# Substitutions in a nanobody against ZapA

Target, the cell division protein ZapA from Synergistota: MTSSLRDVTIKVGRSVYHVRTSLDDESLLRVTTLMAEFTGELEHTLDQEKILLLLCLQLGWTLERIRSKIDGISEELEEQ

Starting nanobody: QVQLQESGGGLVQAGGSLRLSCAASGNYFEINAMGWYRQAPGKERELVASITSDGSTNYADSVKGRFTISRDNAKNTVYLQMNSLKPEDTAVYYCAALPPVTLEDSDGRSVYALYWGQGTQVTVSS

Structure prediction before any mutation:
Amino acid sequence: MTSSLRDVTIKVGRSVYHVRTSLDDESLLRVTTLMAEFTGELEHTLDQEKILLLLCLQLGWTLERIRSKIDGISEELEEQ
Amino acid sequence: QVQLQESGGGLVQAGGSLRLSCAASGNYFEINAMGWYRQAPGKERELVASITSDGSTNYADSVKGRFTISRDNAKNTVYLQMNSLKPEDTAVYYCAALPPVTLEDSDGRSVYALYWGQGTQVTVSS
């Protein structure tokens, strides 16, 4: 499937979203699985806006931790 | 899918000690805050102790000085050491995986978590 957009359905927390994407099935599965892990059981207790906010914060924090580890590895390689 | 499994509950006399363990499955344990909650019959579930990914701890006033939360990221496990137990500590104790931040203005619910364990009973006899 070359560069064409396709319609998919994504559940995040309480809501289902219809989006168009060029992500392949494997990439889409990985992204949605990660989002489901970071939202967990929040749909039983919080409204959707709060669920999305917490998801964004968790993704941002995780990305920052990954960047920090990468910076540490780069520093170690430069010292060799 | 994250799963949390508690162990170490049981019956103990007042003044005694118990250590609860919570084993977490999944790849993201080290980034989560973790918490222990408890629920006595007829009461709301309440926070007992929490620990951030970097080891900062928080305790309910009713357990300060008696309970200690700790984590072992290599084993994906969080612990609750409970000393000087009292009959009012009797409850089902739940392990929880927590978001890294807490929203002040939640939708009126006082307790939420990403994941909960099934709970372990702690009974303190007088």
């Amino acid at each position: 499937m070359t560069s064409s957009l396709r319609d998919v359905t994504i559940k995040v927390g309480r809501s289902v979203y219809h989006v168009r994407t060029s992500l392949d099935d494997e990439s889409l599965l990985r992204v949605t699985t990660l989002m489901a892990e970071f939202t967990g059981e929040l749909e039983h207790t919080l409204d959707q806006e709060k669920i999305l906010l917490l998801l964004c914060l968790q993704l941002g924090w995780t990305l920052e931790r990954i960047r920090s580890k990468i910076d540490g590895i780069s520093e170690e390689l430069e010292e060799q | 899918q994250v799963q949390l499994q508690e162990s170490g509950g049981g019956l103990v006399q007042a003044g005694g000690s118990l250590r609860l363990s919570c084993a977490a499955s999944g790849n993201y344990f080290e980034i989560n805050a973790m918490g222990w909650y408890r629920q006595a019959p007829g009461k709301e579930r309440e926070l007992v102790a929490s620990i951030t990914s970097d080891g900062s701890t928080n305790y309910a006033d009713s357990v300060k000085g008696r309970f200690t939360i700790s984590r072992d990221n290599a084993k994906n496990t969080v612990y609750l050491q409970m000393n000087s137990l009292k009959p009012e500590d009797t409850a089902v104790y739940y392990c929880a995986a927590l978001p890294p931040v807490t929203l002040e203005d939640s939708d009126g619910r006082s307790v939420y978590a990403l994941y909960w364990g099934q709970g372990t009973q702690v009974t303190v006899s007088s």

The site was mostly helical, with hydrophobic target residues (F38, L42, L54, L57, W61) alongside acidic E37 and E41 and basic K50, R65 and K69. The starting nanobody met it through CDR1 and CDR3. Numbering is sequential along each chain, not by an antibody scheme, and every substitution was in the nanobody. Each mutant was compared with its parent, the best design up to then. However plausible, the structures and binding effects were computed, not measured.

## D107→S and A113→N

In CDR3, D107 lay against target L46, and A113 grazed target E41 and L42. Predicted binding was weaker. The mutant could not be placed reliably, leaving the cause unknown.

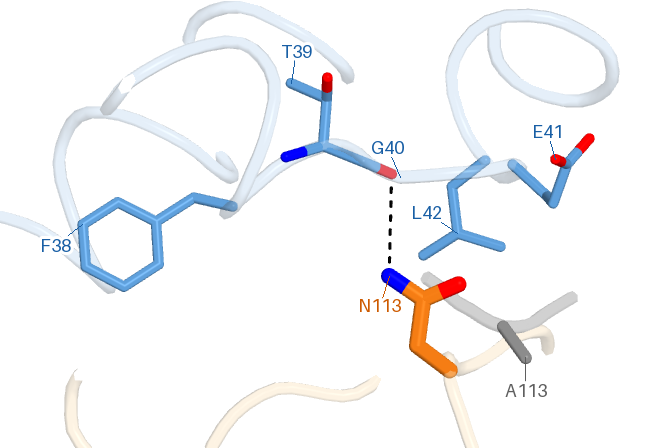
A113→N near target F38 to L42, with the old side chain gray, the new one orange and target residues blue. Here and below, any dashes link polar atoms that lie close in one sampled model; some don't hold up in repeat predictions, and the text doesn't count them.

## Y28→H and D105→Y

Y28 in CDR1 contacted target L34, E37 and F38, while D105 in CDR3 just reached target K50. The mutant was about level by the score. Its pose was uncertain, and the parent was kept.

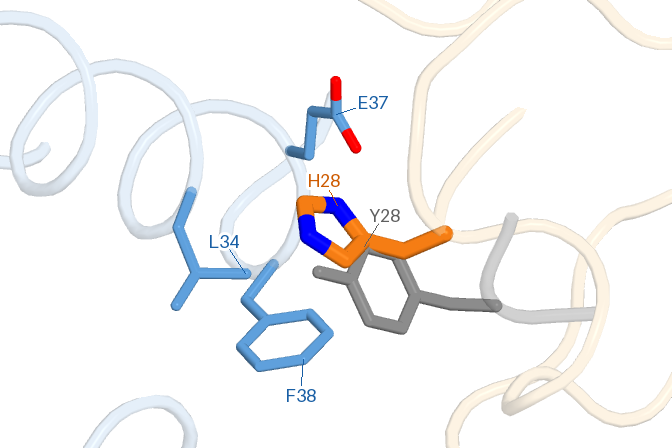
Y28→H beside target L34, E37 and F38.

## Y112→T and A113→W

In CDR3, Y112 rested on target T45 and L46, and A113 brushed target E41 and L42. This mutant was expected to be a weaker binder. No dependable structure emerged to show why.

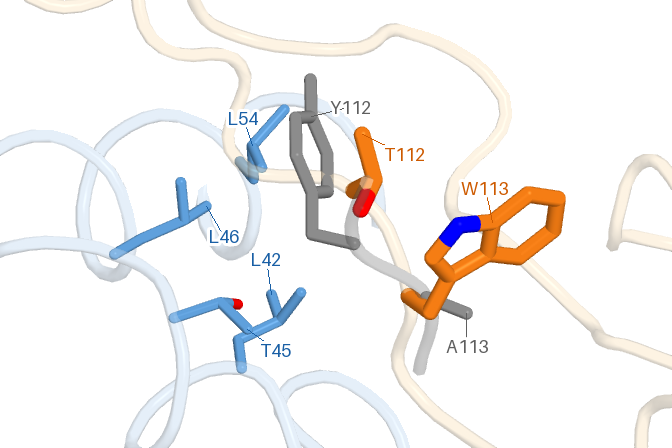
Y112→T and A113→W overlaid on the parent's pose, with target L42, T45, L46 and L54.

## L103→V and Y115→D

In CDR3, L103 touched target K50, L53 and L54. Y115 covered target E37 and G40 and hydrogen-bonded to the E37 backbone. The mutant was inferior by the score. Its placement was unreliable, so repulsion between the aspartate and target E37 was only a possibility.

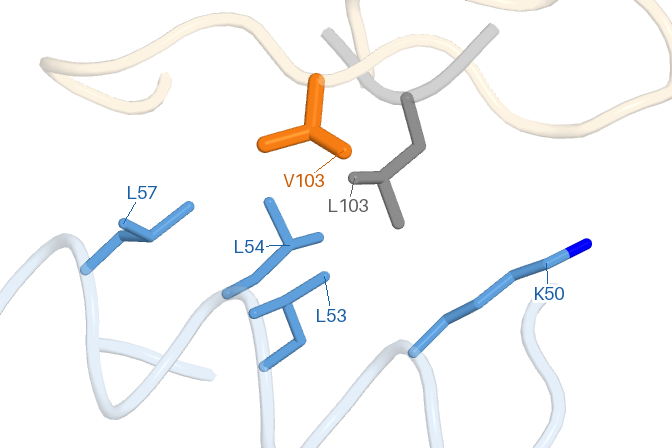
L103→V among target K50, L53, L54 and L57.

## P99→S and Y115→W

P99 in CDR3 contacted target L54, and Y115 lay over target E37 and G40. Predicted binding was stronger, and the mutant became the parent.

W115 kept the hydrogen bond to the target E37 backbone and lay across G40 and E41, while S99 only skimmed target L42 and L54. The broader indole may have suited the flat surface around the glycine, although neither substitution was tested alone and contacts also shifted elsewhere.

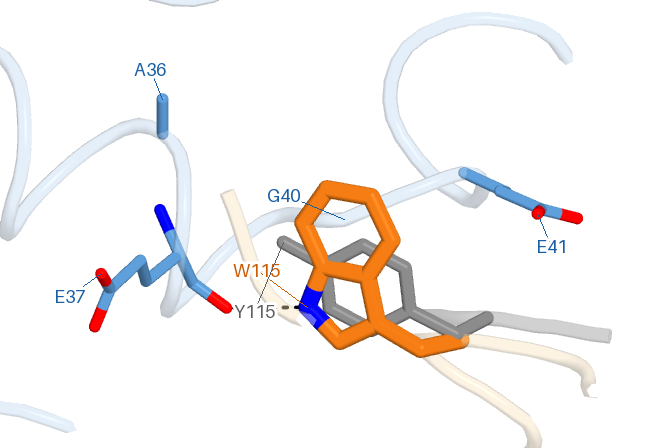
Y115→W beside target A36, E37, G40 and E41.

## N32→F and P100→E

N32 in CDR1 had marginal contact with target Q58, against which P100 in CDR3 rested. The pair was superior by the score and was carried forward.

F32 settled against target E37 and F38, whereas E100 only grazed target W61 and R65. Nanobody N27 gained a hydrogen bond to target E37, and nanobody E30 lost its salt bridge to target K69. The new aromatic packing plausibly helped, but its share could not be separated.

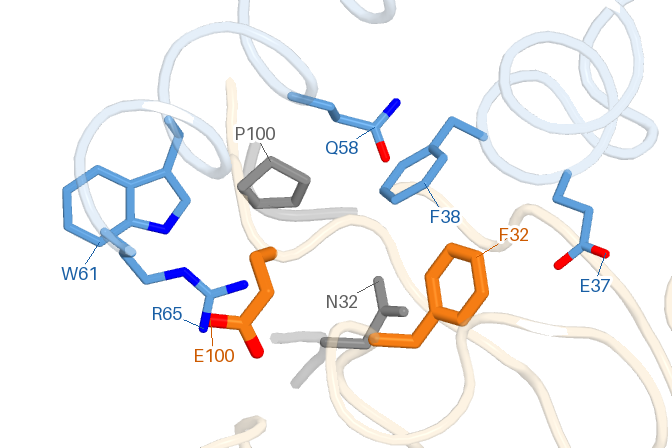
N32→F and P100→E with target E37, F38, Q58, W61 and R65.

## I31→L and S53→V

I31 in CDR1 touched target F38 and T62, and S53 in CDR2 hydrogen-bonded to target R65. The mutant was expected to be a stronger binder and replaced the parent.

L31 kept the same partners, and V53 traded the hydrogen bond for packing against R65. Leucine may have fitted better, or valine may have suited the arginine's aliphatic stem.

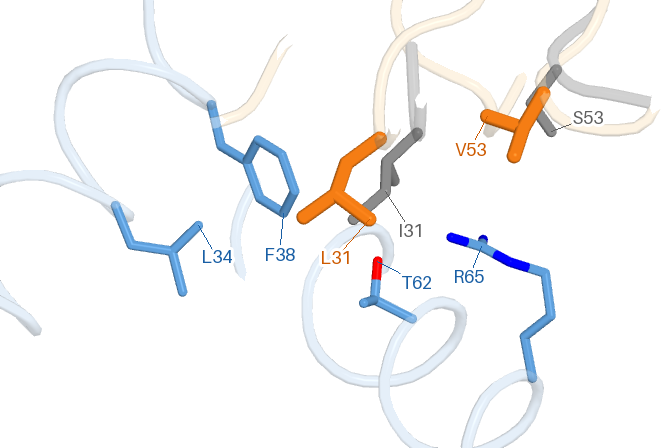
I31→L and S53→V with target L34, F38, T62 and R65.

## Y28→W

Y28 now lay against target T33, L34 and E37, with its backbone hydrogen-bonded to E37. With tryptophan, predicted binding was weaker. W28 kept that bond but lost T33, and nanobody W115 lost contact with target E41. The larger ring probably fitted this stretch of helix less well.

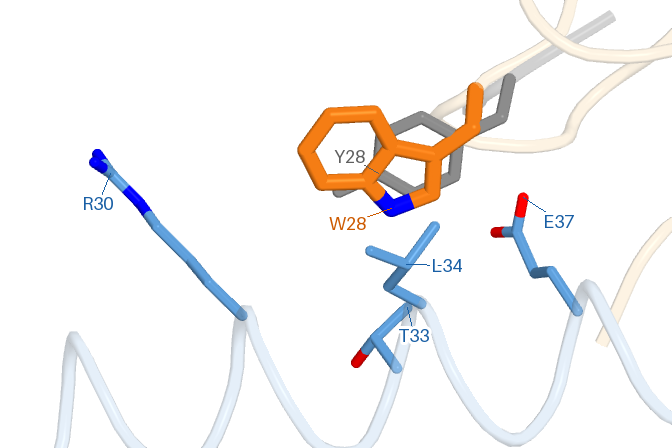
Y28→W beside target R30, T33, L34 and E37.

## L103→R and W115→M

L103 sat on target L54 and L57, and W115 spanned target E37, G40 and E41. The mutant was far inferior by the score. No trustworthy pose was obtained, though placing a charge among leucines and removing a broad ring could both have been costly.

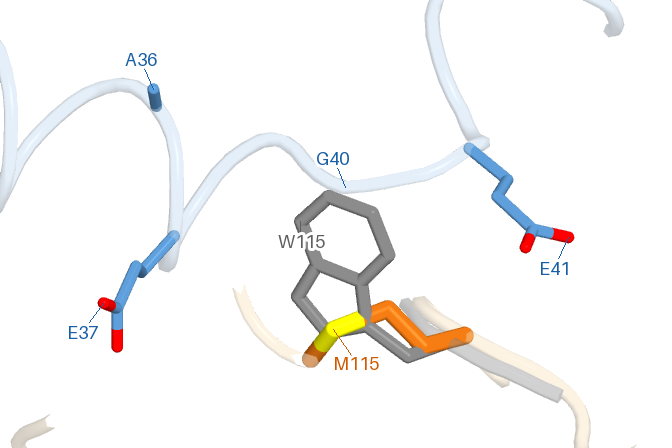
W115→M overlaid on the parent's pose, with target A36, E37, G40 and E41.

## L31→V and L114→I

L31 contacted target F38 and T62. L114 in CDR3 touched target F38 and L42 and shared a main-chain hydrogen bond with E41. Predicted binding was much weaker.

The bond survived, but V31 lost T62 and I114 lost F38. Valine's shorter reach and isoleucine's branching near the backbone may each have loosened the hydrophobic fit.

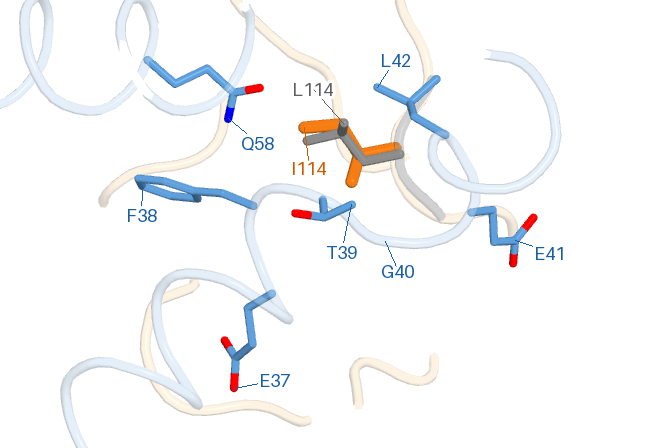
L114→I with target E37 to L42 and Q58.

## V101→E

V101 in CDR3 nestled against target L57, Q58 and W61. The mutant was expected to be a weaker binder. E101 still reached L57 and W61 but lost Q58, and its carboxylate was probably costly to desolvate in such nonpolar surroundings.

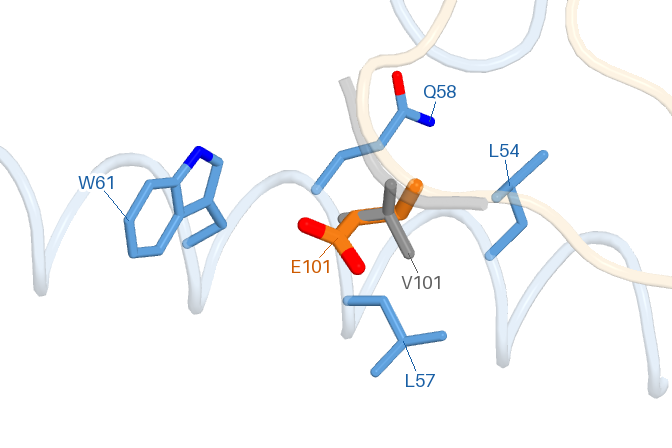
V101→E among target L54, L57, Q58 and W61.

## Y28→N and L114→N

Y28 touched target T33, L34 and E37, and L114 touched target F38 and L42. By the score, this mutant was markedly inferior.

N28 added a hydrogen bond to target E37 but lost T33. N114 bonded to the target F38 backbone but gave up the leucine's packing. The new polar bonds apparently did not repay the lost nonpolar contact.

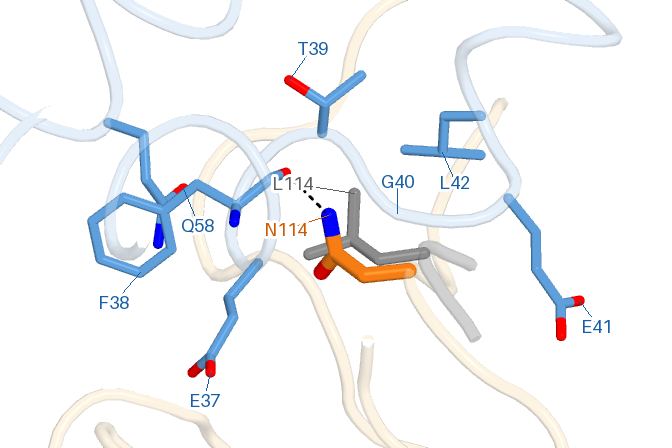
L114→N with target E37 to L42 and Q58.

## L31→F and W115→Y

L31 met target F38 and T62, while W115 covered target E37, G40 and E41. Predicted binding was weaker.

F31 additionally reached target I66, and Y115 added a hydrogen bond to the target A36 backbone but lost E41. Crowding at position 31 or reduced coverage at 115 could have outweighed the additions.

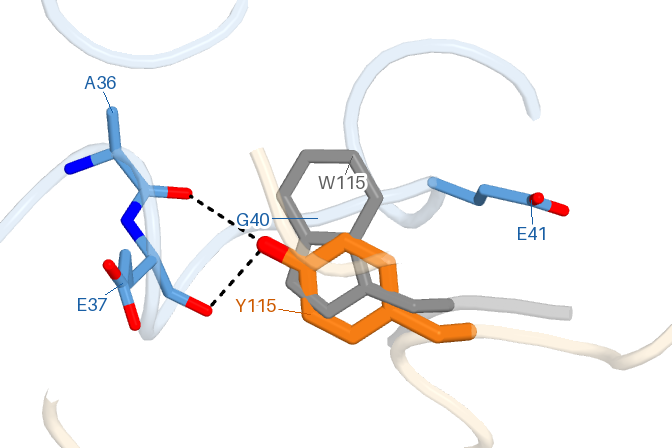
W115→Y beside target A36, E37, G40 and E41.

## Y112→D and W115→Y

Y112 now leaned on target L42 and L54, and W115 on target E37, G40 and E41. The mutant was expected to be a much weaker binder.

D112 made no lasting contact, and Y115 again missed E41. The drop exceeded that of the previous mutant, which shared W115→Y, suggesting that aspartate was a poor replacement for a ring beside the target leucines.

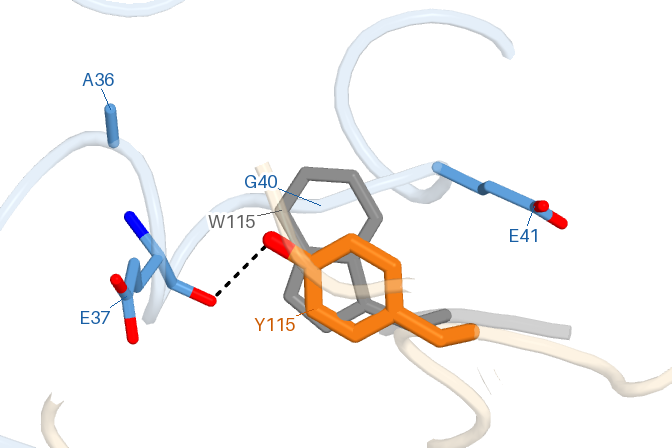
W115→Y near target A36, E37, G40 and E41.

## A113→I

A113 only brushed target L42. The mutant was superior by the score and became the parent. I113 touched L42 just as lightly, and nanobody V101 lost target W61, so the contacts did not explain the gain.

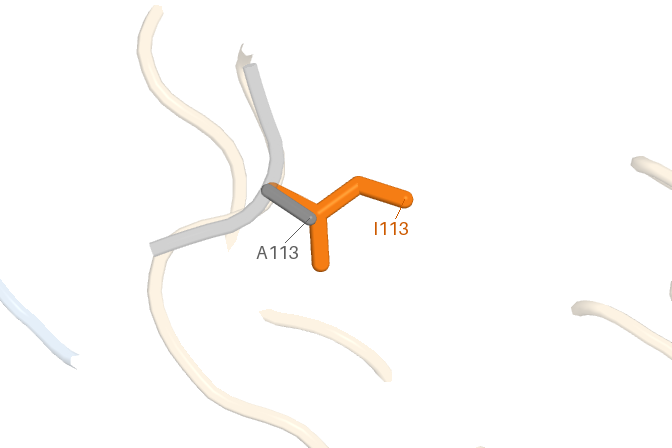
A113→I, with no target residue close enough to be drawn.

## G26→K and L114→M

G26 in CDR1 grazed target E37, and L114 lay against target F38 and L42. Predicted binding was far weaker.

K26 formed a salt bridge with E37, and M114 added target T39 and Q58. However, nanobody N27 lost its hydrogen bonds to E37, and Y28 lost its bond to the target R30 backbone. Lysine may have disrupted this CDR1 network, though the more flexible methionine could also have contributed.

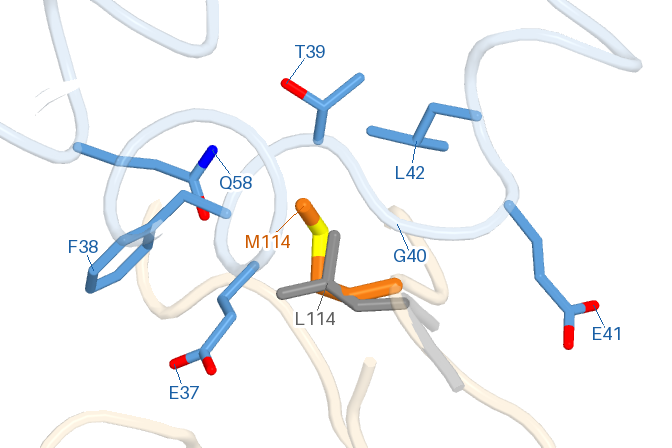
L114→M with target E37 to L42 and Q58.

## F32→Y

F32 rested against target E37 and F38. The mutant was inferior by the score. Y32 kept both contacts and added a hydrogen bond to E37, while nanobody V101 lost target L54. The bond may not have repaid the cost of desolvating the hydroxyl.

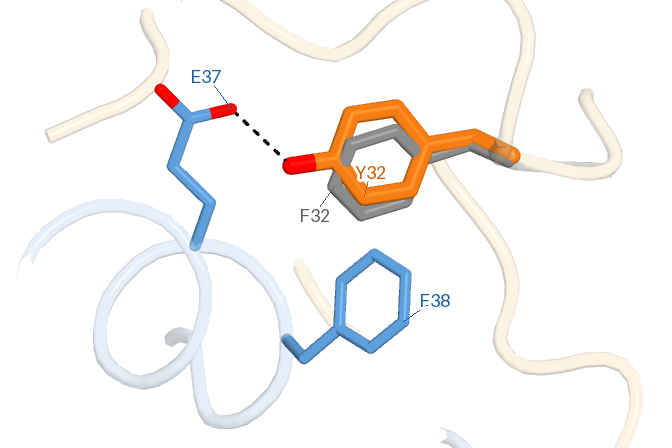
F32→Y beside target E37 and F38.

## I31→L, N32→F, S53→V, P99→S, P100→E, A113→I and Y115→W together

The best design carried these substitutions, and its predicted binding was far stronger than the starting nanobody's. Its interface was modelled with confidence.

Final nanobody: QVQLQESGGGLVQAGGSLRLSCAASGNYFELFAMGWYRQAPGKERELVASITVDGSTNYADSVKGRFTISRDNAKNTVYLQMNSLKPEDTAVYYCAALSEVTLEDSDGRSVYILWWGQGTQVTVSS

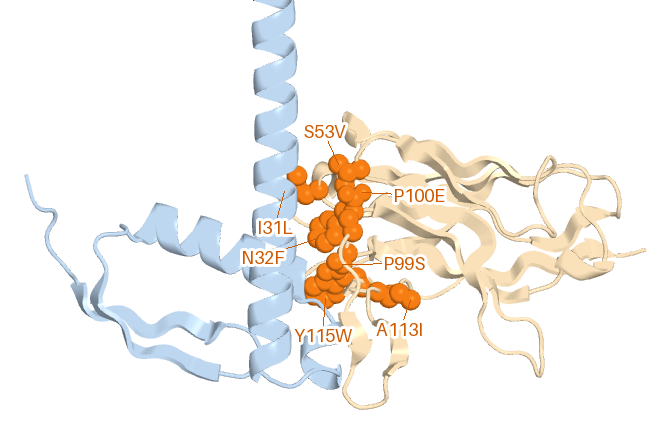
The final complex, with ZapA pale blue, the nanobody pale orange and side chains that differ from the start as orange spheres.

The predictions favored a close hydrophobic fit around target F38, supplied by nanobody L31, F32 and L114. Every mutant that replaced L114 fared far worse, although each carried a second substitution. Aliphatic V101 and L103 covered the target leucines around L54, and isoleucine was preferred to alanine at position 113.

Around target E37 to E41, the favored design used the broad ring of W115 and hydrogen bonds from N27, Y28 and residues 114 to 116, many through the backbone. In CDR2, V53 lay against target R65, and D54 formed salt bridges with target R65 and K69.

Single substitutions argued against tryptophan at nanobody position 28, tyrosine at 32 and glutamate at 101. Paired ones cautioned, less directly, against charges at 26, 103, 112 and 115. Overall, the predictions favored preserving nonpolar packing and the existing bonds to target E37 over adding polar contacts at their expense.